The starting design was an antibody Fv modelled against a bacterial Roadblock/LAMTOR2 domain-containing protein, with its heavy chain (HC) and light chain (LC) meeting over a target loop. Every structure and binding change described here came from computation, and none was observed experimentally.

Target: MLQAITKILNNLRSVDGVQACVVVDRDGLLIAKEESTEMNNAEELASLFARAIHSFERSTKTGLKGENIQQLIIERQGDEKLIMSVSSLFILAVMARSNINLGLLRIEMKETIRLLTPLLES

Starting design: VH: EVQLVQSGAEVKKPGSSVKVSCKASGGNFNFFRISWVRQAPGQGLEWMGVIIPVIDKTNYAQKFQGRVTITADESTSTAYMELSSLRSEDTAVYYCARGHVTRSHFDYWGQGTLVTVSS VL: NFMLTQPHSVSESPGKTVTISCTRSSGDIYDTSIQWYQQRPGSAPTTVIYENDKRPSGVPDRFSGSIDSSSNSASLTISGLKTEDEADYYCQSFDGSTGYYVFGGGTKLTVL

Here is the predicted structure of the unmutated complex.
């Protein structure tokens, strides 16, 4: 069962242009990661982005418990996109090159969440 | 029912090491974070560090970096905390606490292990 | 890097309501969730509130949690105080910049 989470994330990471994928809880604490390059700070970035999601939901008067934000996409200067998909249990974050096929990535991220959810339910 | 059972009380000399165990029964050991939290007599709770067994990832509070080692044995569902170079200030009750990897809170705590450091 | 500050002690009579504060020193209280633990003398802590305002199964509904942005604080409110509520209470959060769990200093609740 442990290897199932790693396999699911490795499939997502293998999508052309994906550099890292990270699963964190709603506070940004690490659950799992797969990275194509070492030493990057994916878990620190995911933690920062969990805080950004909370801040955005508060600013729009959506509840902290709400599932009102499903996805947040951030395009940075340089060759990076940061894509976060939010579920009730966790946040899936992907670091990708700017030229990534966003349509394909969204399909793969949705499938990844579908596969992870039963494994991470208590 | 889920239960965390810790090893028994220890009396140690300054400069020595202690290793406290925390055996989890019930549930899947690998989908939980295991933290160690200590409490000196009359004092508050102090977080020492965490292990996430599924990815073998540890993180230690800066105060304990270099003195604490947290490990887990999946086959026995047991976490360990070892604290080295003990001082009298390390006299405390040491708790293990677990939380599901999808949650930020600790849902179960061990009974605590008293470690007394005296000459 | 932030601290969570709690009053050292609070007291109130049986049947009354008490509120225990937990103030975050820097950053926004909404950045991460707040948990509350009860610790009776000689016992391990137990969770009374998680994710700001949720109660675990078995915790009475007279325990409630809230967050206030204007004071940058969380509060644990206990209504209908009982003598069995006399305990130490700790708030806890997560610091994403360090990856550390952060506890408040604890509040001793006395029920007179």
């Amino acid at each position: 069962m442990l290897q199932a989470i790693t396999k699911i994330l490795n499939n997502l990471r293998s999508v052309d242009g994906v550099q890292a994928c990270v699963v964190v809880d709603r506070d940004g604490l690490l659950i799992a990661k797969e990275e194509s390059t070492e030493m990057n700070n994916a878990e620190e970035l995911a933690s920062l982005f969990a805080r950004a999601i909370h801040s955005f939901e508060r600013s729009t008067k959506t509840g902290l418990k709400g599932e009102n934000i499903q996805q947040l996409i951030i395009e940075r200067q340089g060759d990076e996109k940061l894509i976060m998909s939010v579920s009730s249990l966790f946040i899936l974050a992907v670091m990708a090159r700017s030229n990534i096929n966003l349509g394909l990535l969204r399909i793969e991220m949705k499938e990844t969440i579908r596969l992870l959810t039963p494994l991470l339910e208590s | 029912e889920v239960q965390l059972v810790q090893s028994g009380a220890e009396v140690k000399k300054p400069g020595s090491s202690v290793k406290v165990s925390c055996k989890a029964s019930g549930g899947n050991f690998n989908f939980f974070r295991i933290s160690w939290v200590r409490q000196a007599p009359g004092q508050g709770l102090e977080w020492m560090g965490v292990i996430i067994p599924v990815i073998d990832k540890t993180n230690y509070a800066q105060k304990f970096q270099g003195r604490v080692t947290i490990t887990a044995d999946e086959s026995t569902s047991t976490a360990y905390m070892e604290l080295s170079s003990l001082r009298s200030e390390d006299t405390a009750v040491y708790y293990c606490a677990r939380g599901h990897v999808t949650r930020s809170h600790f849902d179960y705590w061990g009974q605590g292990t008293l470690v007394t450091v005296s000459s | 890097n932030f601290m969570l500050t709690q009053p050292h002690s609070v007291s109130e009579s049986p049947g009354k309501t008490v509120t225990i504060s937990c103030t975050r020193s820097s950053g926004d209280i909404y950045d991460t969730s707040i948990q509350w633990y009860q610790q009776r003398p000689g016992s391990a802590p137990t969770t009374v509130i998680y994710e700001n305002d949720k109660r675990p199964s078995g915790v009475p509904d007279r325990f409630s949690g809230s967050i206030d942005s204007s004071s940058n604080s969380a509060s644990l409110t206990i209504s209908g105080l009982k003598t069995e509520d006399e305990a130490d209470y700790y708030c806890q959060s997560f610091d994403g910049s360090t990856g550390y769990y952060v506890f408040g200093g604890g509040t001793k609740l006395t029920v007179l």

Numbering runs sequentially along each chain, and residues without an HC or LC label belong to the target. At the loop, HC Arg33 formed a salt bridge with Asp25, while HC Ser104 and LC Ser33 hydrogen-bonded to Asp27. To one side, the HC covered a hydrophobic patch including Met1, Leu2, Ile5 and Leu120. To the other, the LC lay against a helix bearing Ser47, Arg51 and Arg58.

## Mutant 1: LC Asp53

LC aspartate 53, which had no steady target contact, was mutated to threonine. With this mutation, the binder was predicted to hold the target about as firmly as the start, which remained the working design. Threonine found no lasting partner either.

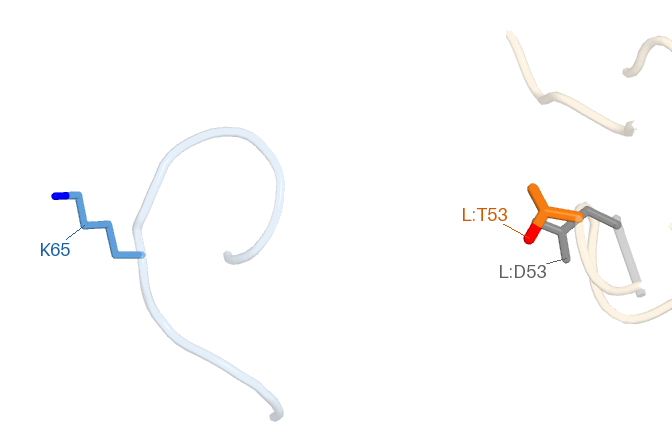
LC aspartate 53 to threonine near Lys65, with the old side chain gray, the new one orange and the target blue. The close-ups each come from a single predicted structure, whose polar contacts are dashed; the text follows the consensus of the predictions, so the two can differ.

## Mutant 2: LC Thr32

LC threonine 32 to proline replaced a CDR-L1 residue resting against Asp27. The prediction made this a less potent binder than the working design. It could not be placed reliably, but proline may have distorted the backbone beside LC Ser33.

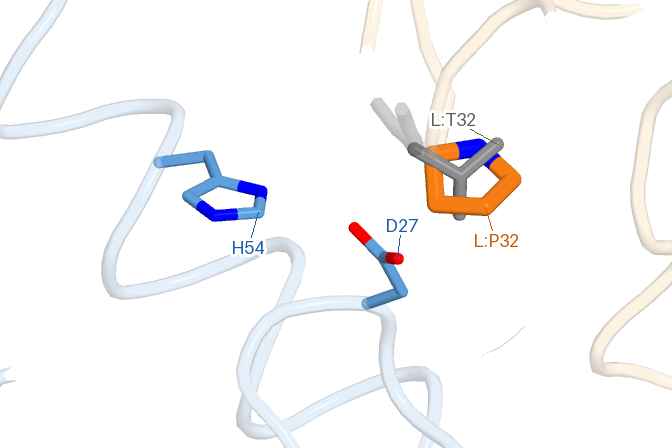
LC threonine 32 to proline, with Asp27 and His54.

## Mutant 3: HC Arg33, LC Phe94

HC arginine 33 to histidine came with LC phenylalanine 94 to glutamine. Both old residues touched Leu29, and the arginine also bonded to Asp25 and the backbone of Leu29 and Leu30. With the working design as baseline, the pair lowered predicted affinity. The pose was uncertain, and losing either the salt bridge or the aromatic packing could have been responsible.

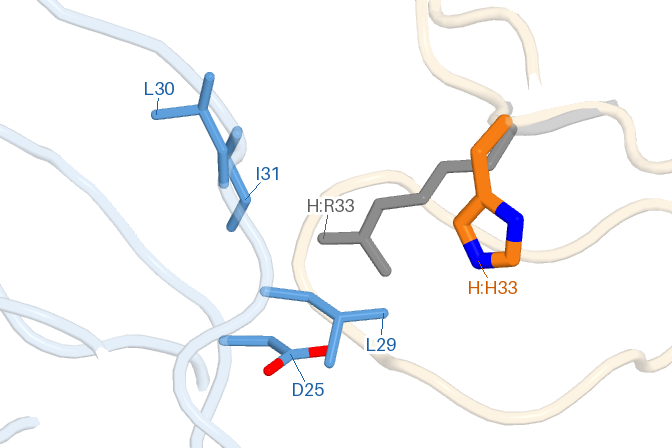
HC arginine 33 to histidine, overlaid on the earlier design's pose, with Asp25, Leu29, Leu30 and Ile31.

## Mutant 4: LC Ser33

LC serine 33, hydrogen-bonded to Asp27 through both backbone and side chain, was mutated to valine. The computed effect on binding was negative. No dependable pose emerged, though valine's lack of a hydroxyl for the carboxylate offered a likely reason.

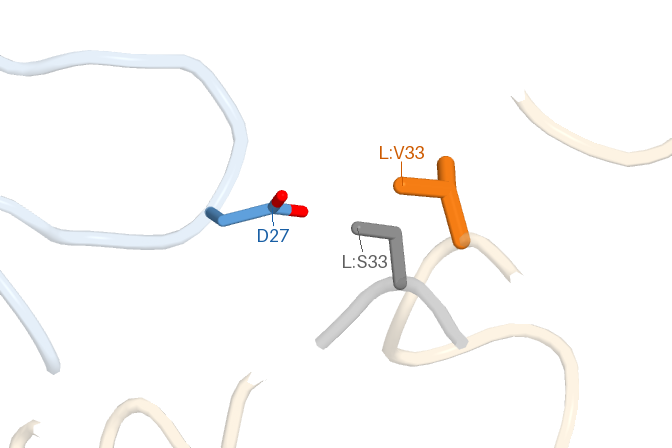
LC serine 33 to valine, with Asp27.

## Mutant 5: HC Ser104

HC serine 104 to histidine altered the CDR-H3 residue that touched and hydrogen-bonded to Asp27. The call was that predicted binding went down. Its contacts were unresolved, but a ring may have been too bulky where a small hydroxyl had fitted.

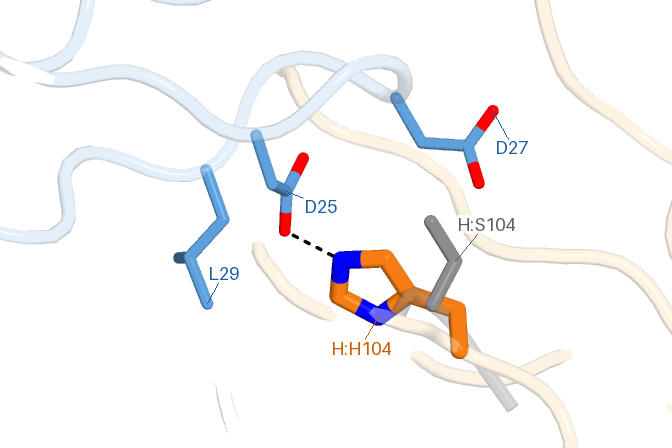
HC serine 104 to histidine, with Asp25, Asp27 and Leu29.

## Mutant 6: HC Phe31

HC phenylalanine 31, lying against Met1, Ile5 and Leu120, was mutated to leucine. With leucine, the binder was predicted to hold the target far more firmly, and this became the working design.

Leucine kept Met1 and Leu120 but gave up Ile5. Elsewhere, HC His100 gained a hydrogen bond to the Ser122 backbone, and HC Val54 eased away from Leu2. A smaller aliphatic side chain may have settled into the patch more comfortably, although the contacts did not explain so large a gain.

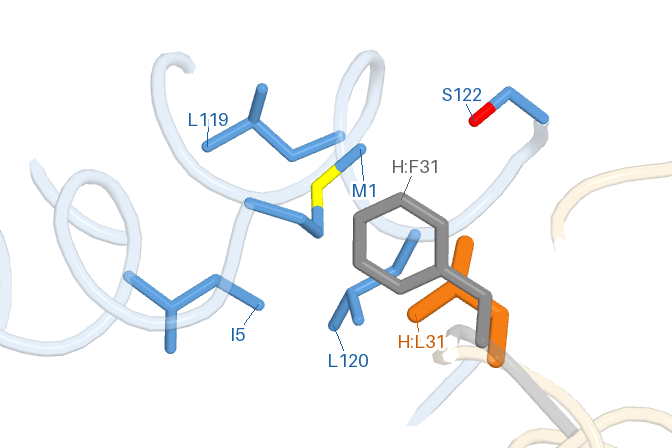
HC phenylalanine 31 to leucine, with Met1, Ile5, Leu119, Leu120 and Ser122.

## Mutant 7: HC Arg33, LC Ser33

HC arginine 33 to tyrosine and LC serine 33 to tyrosine replaced partners of Asp25 and Asp27, respectively. Together they were expected to render the binder far less potent at binding than the working design. The complex could not be modelled with confidence. Lost charge pairing and crowding of the acidic loop were both plausible causes.

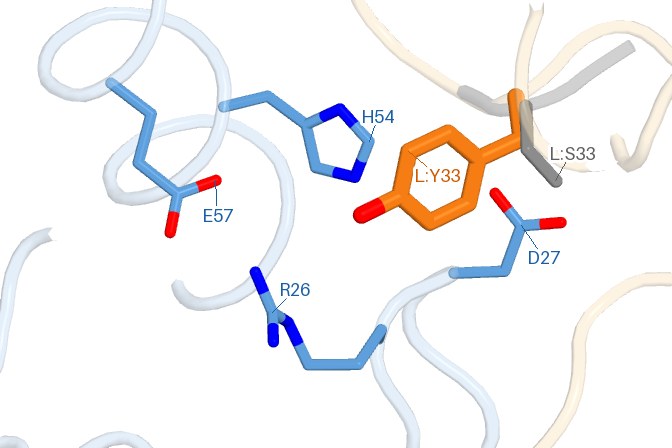
LC serine 33 to tyrosine, with Arg26, Asp27, His54 and Glu57.

## Mutant 8: HC Val54

HC valine 54 to leucine lengthened a CDR-H2 side chain that only grazed Leu2, Ile5 and Ile31. Against the working design, it raised predicted affinity and was carried forward. Leucine nestled against Leu2 and Ile5, suggesting that its extra reach filled a hydrophobic gap and outweighed the loss of the bond from HC His100 to Ser122.

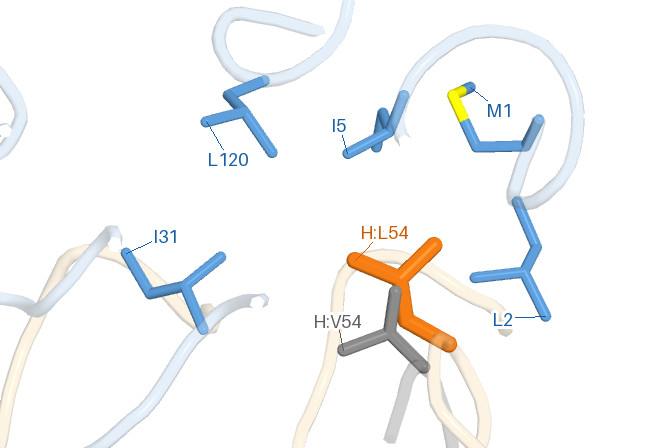
HC valine 54 to leucine, with Met1, Leu2, Ile5, Ile31 and Leu120.

## Mutant 9: HC His100, LC Ser33

HC histidine 100 to leucine was paired with LC serine 33 to lysine. The histidine had hydrogen-bonded to the Leu120 backbone, and the serine to Asp27. The modelled effect on binding was strongly negative, with no trustworthy pose. Leucine's side chain cannot hydrogen-bond, and lysine may have been too long despite its complementary charge, but their effects could not be separated.

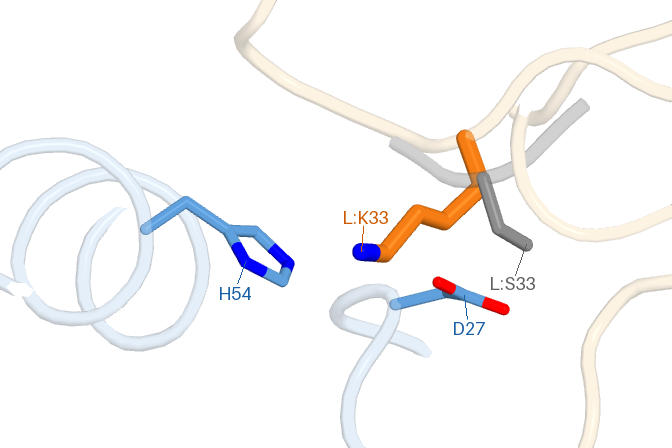
LC serine 33 to lysine, with Asp27 and His54.

## Mutant 10: HC Arg33, HC Leu54

HC arginine 33 to isoleucine and HC leucine 54 to lysine changed the partner of Asp25 and the residue covering Leu2 and Ile5. Here the call was for predicted binding to fall sharply. The placement was unclear, but removing a charge beside an aspartate and adding one beside hydrophobic residues could each have been costly.

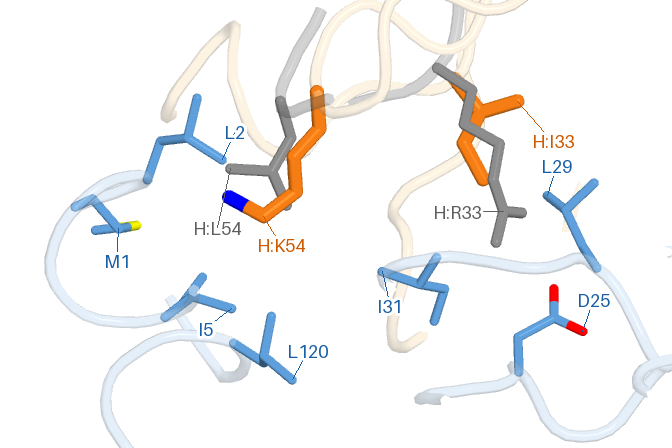
HC leucine 54 to lysine and HC arginine 33 to isoleucine, with target residues including Leu2, Ile5, Asp25 and Leu29.

## Mutant 11: HC Arg33, LC Ser97

HC arginine 33, bonded to Asp25 and the loop backbone, was mutated to glycine, and LC serine 97, which brushed Ser47 and Arg51, to alanine. With both, the binder was predicted to hold the target far less firmly.

Glycine made no stable contact, while the alanine backbone hydrogen-bonded to Ser47. HC Ile52 reached Leu29, but HC Leu31 lost Leu120, HC Ile55 lost Leu30 and LC Tyr101 lost Leu29. The missing arginine seemed the likelier cause, though it was never mutated alone.

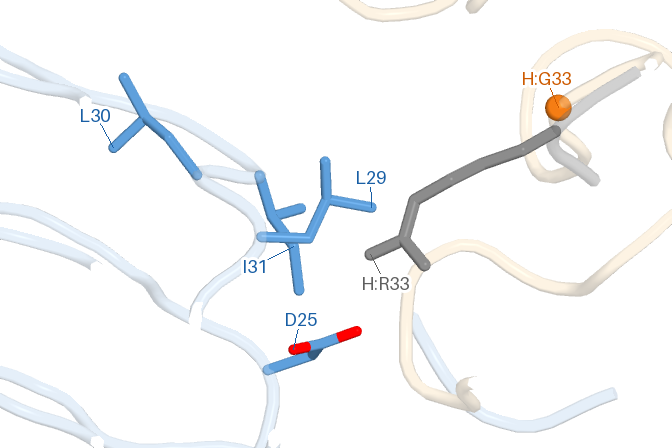
HC arginine 33 to glycine, with Asp25, Leu29, Leu30 and Ile31.

## Mutant 12: LC Gly96

LC glycine 96, whose backbone hydrogen-bonded to Ser47, was mutated to aspartate. This was expected to leave the binder about as potent as the working design, and it was not kept. The aspartate lay against Ser47 and Arg51, and both it and LC Asp31 formed salt bridges with Arg51. Those gains may have been offset as LC Arg24 came near the like-charged Arg51 and HC Arg33 lost its bond to the Leu29 backbone.

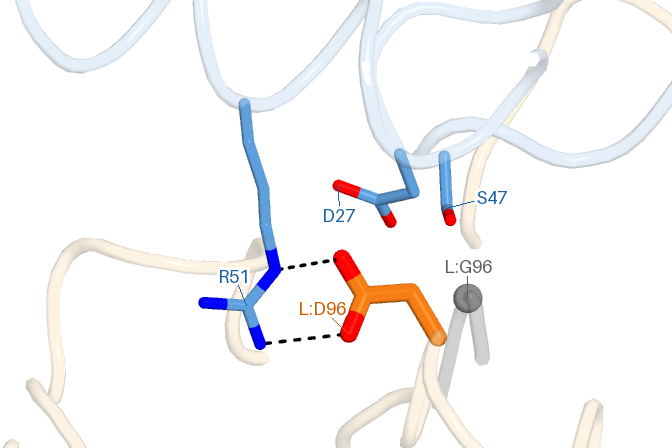
LC glycine 96 to aspartate, with Asp27, Ser47 and Arg51.

## Mutant 13: LC Asp31

LC aspartate 31 to tyrosine replaced a residue that touched Arg51 and hydrogen-bonded through its backbone to His54. Predicted affinity stayed near baseline, and the working design stood. Tyrosine still leaned on Arg51 without the His54 bond, suggesting a tolerant position.

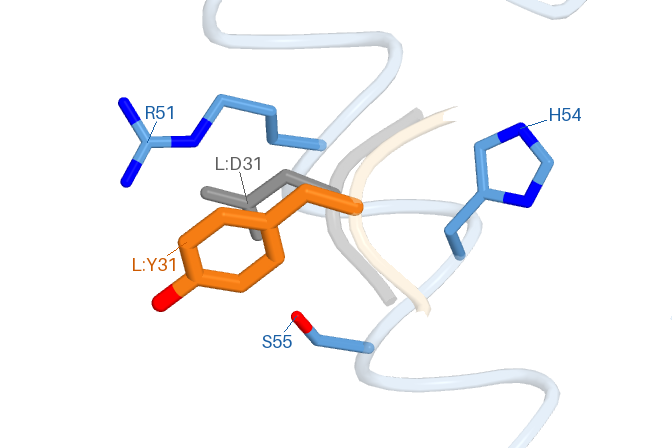
LC aspartate 31 to tyrosine, with Arg51, His54 and Ser55.

## Mutant 14: LC Tyr30, LC Gly99

LC tyrosine 30 to aspartate came with LC glycine 99 to leucine. The tyrosine had rested on Arg58 with its backbone bonded to His54, while the glycine had no regular partner. The computed effect on binding was positive, and both mutations entered the working design.

The aspartate stayed against Arg58 and added a salt bridge, whereas the leucine only skimmed Leu29. HC Ile52 and HC Ile55 now met Leu29, the latter leaving Leu30, as HC Arg33 let go of Leu29. HC His100 regained its Ser122 bond. Charge pairing was a plausible reason, but neither mutation was tested alone.

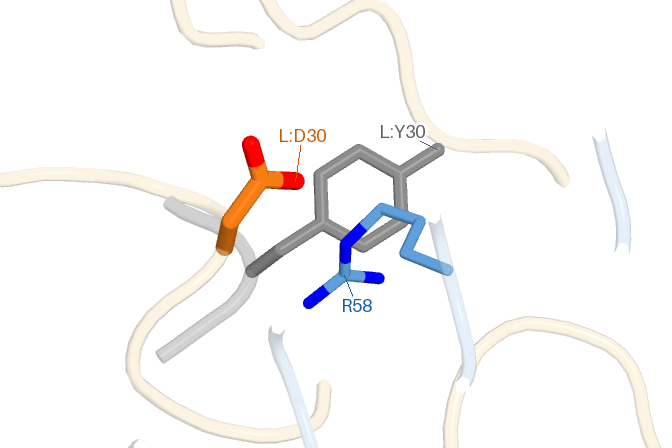
LC tyrosine 30 to aspartate, with Arg58.

## Mutant 15: HC Asn28, LC Thr32

HC asparagine 28 to glutamine accompanied LC threonine 32 to tyrosine. The asparagine had lightly touched Met1 and Ser122, and the threonine Asp27 and His54. The call was a steep drop in predicted binding.

Glutamine hardly reached Met1, while tyrosine pressed against Asp27 and Arg51 and hydrogen-bonded to the latter. Contacts around Leu29 rearranged, HC Leu31 lost Leu120 and HC Leu54 lost Met1. The ring may have tilted the Fv off the hydrophobic patch, though glutamine could have contributed.

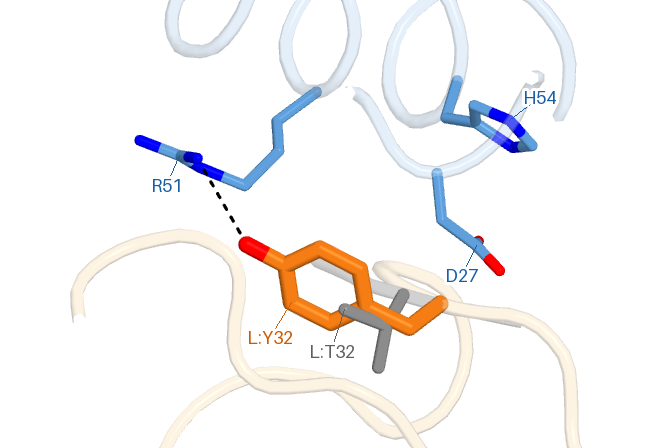
LC threonine 32 to tyrosine, with Asp27, Arg51 and His54.

## Mutant 16: LC Asp53

LC aspartate 53, by now in a salt bridge with Lys61, was mutated to glutamate. With it, the binder was predicted to hold the target about as firmly, so the working design was unchanged. The bridge survived, suggesting that either acid could reach, while HC His100 lost its Ser122 bond.

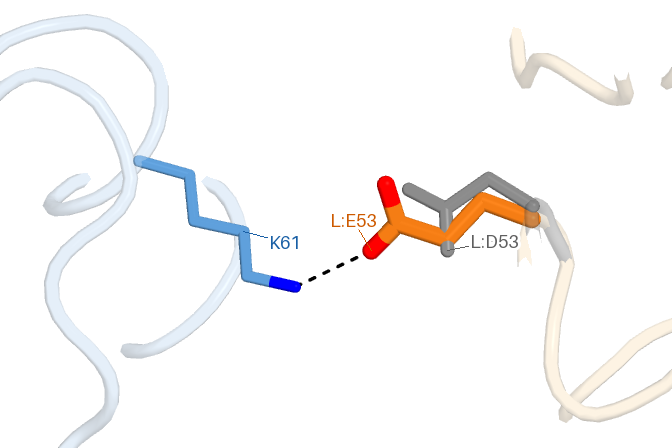
LC aspartate 53 to glutamate, with Lys61.

## What the predictions favored

The best design was mutant 14, carrying HC Leu31, HC Leu54, LC Asp30 and LC Leu99. Its predicted binding was far better than the start's, and its interface was modelled with confidence.

Final design: VH: EVQLVQSGAEVKKPGSSVKVSCKASGGNFNLFRISWVRQAPGQGLEWMGVIIPLIDKTNYAQKFQGRVTITADESTSTAYMELSSLRSEDTAVYYCARGHVTRSHFDYWGQGTLVTVSS VL: NFMLTQPHSVSESPGKTVTISCTRSSGDIDDTSIQWYQQRPGSAPTTVIYENDKRPSGVPDRFSGSIDSSSNSASLTISGLKTEDEADYYCQSFDGSTLYYVFGGGTKLTVL

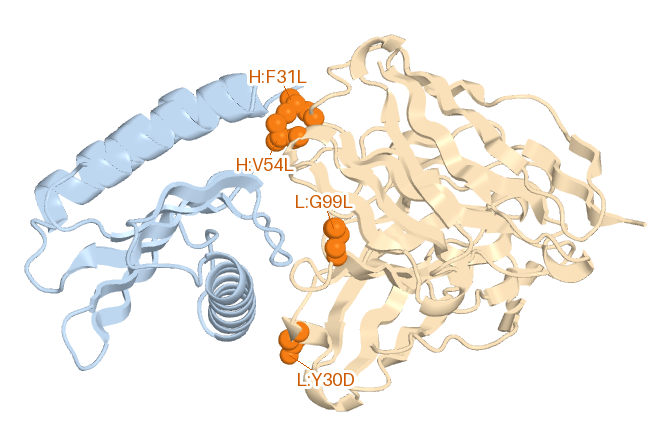
The whole final complex, with the target pale blue, the binder pale orange and the side chains that differ from the start as orange spheres.

At the acidic loop, the predictions favored HC Arg33 opposite Asp25 and the small hydroxyls of LC Ser33 and HC Ser104 around Asp27. Every mutant that replaced one of these fared worse, although the evidence for the arginine came only from paired mutations. The hydrophobic patch preferred leucine over phenylalanine at HC 31 and over valine at HC 54, with HC His100 bonding to the nearby target backbone. The basic helix accommodated acids, with LC Asp30 facing Arg58 and LC Asp53 facing Lys61, but added salt bridges to Arg51 brought no net predicted gain.

The predictions argued against proline at LC 32 and against larger or nonpolar replacements for the serines around Asp27. Less directly, paired mutations also cautioned against tyrosine at LC 32, leucine at HC 100 and a positive charge at HC 54.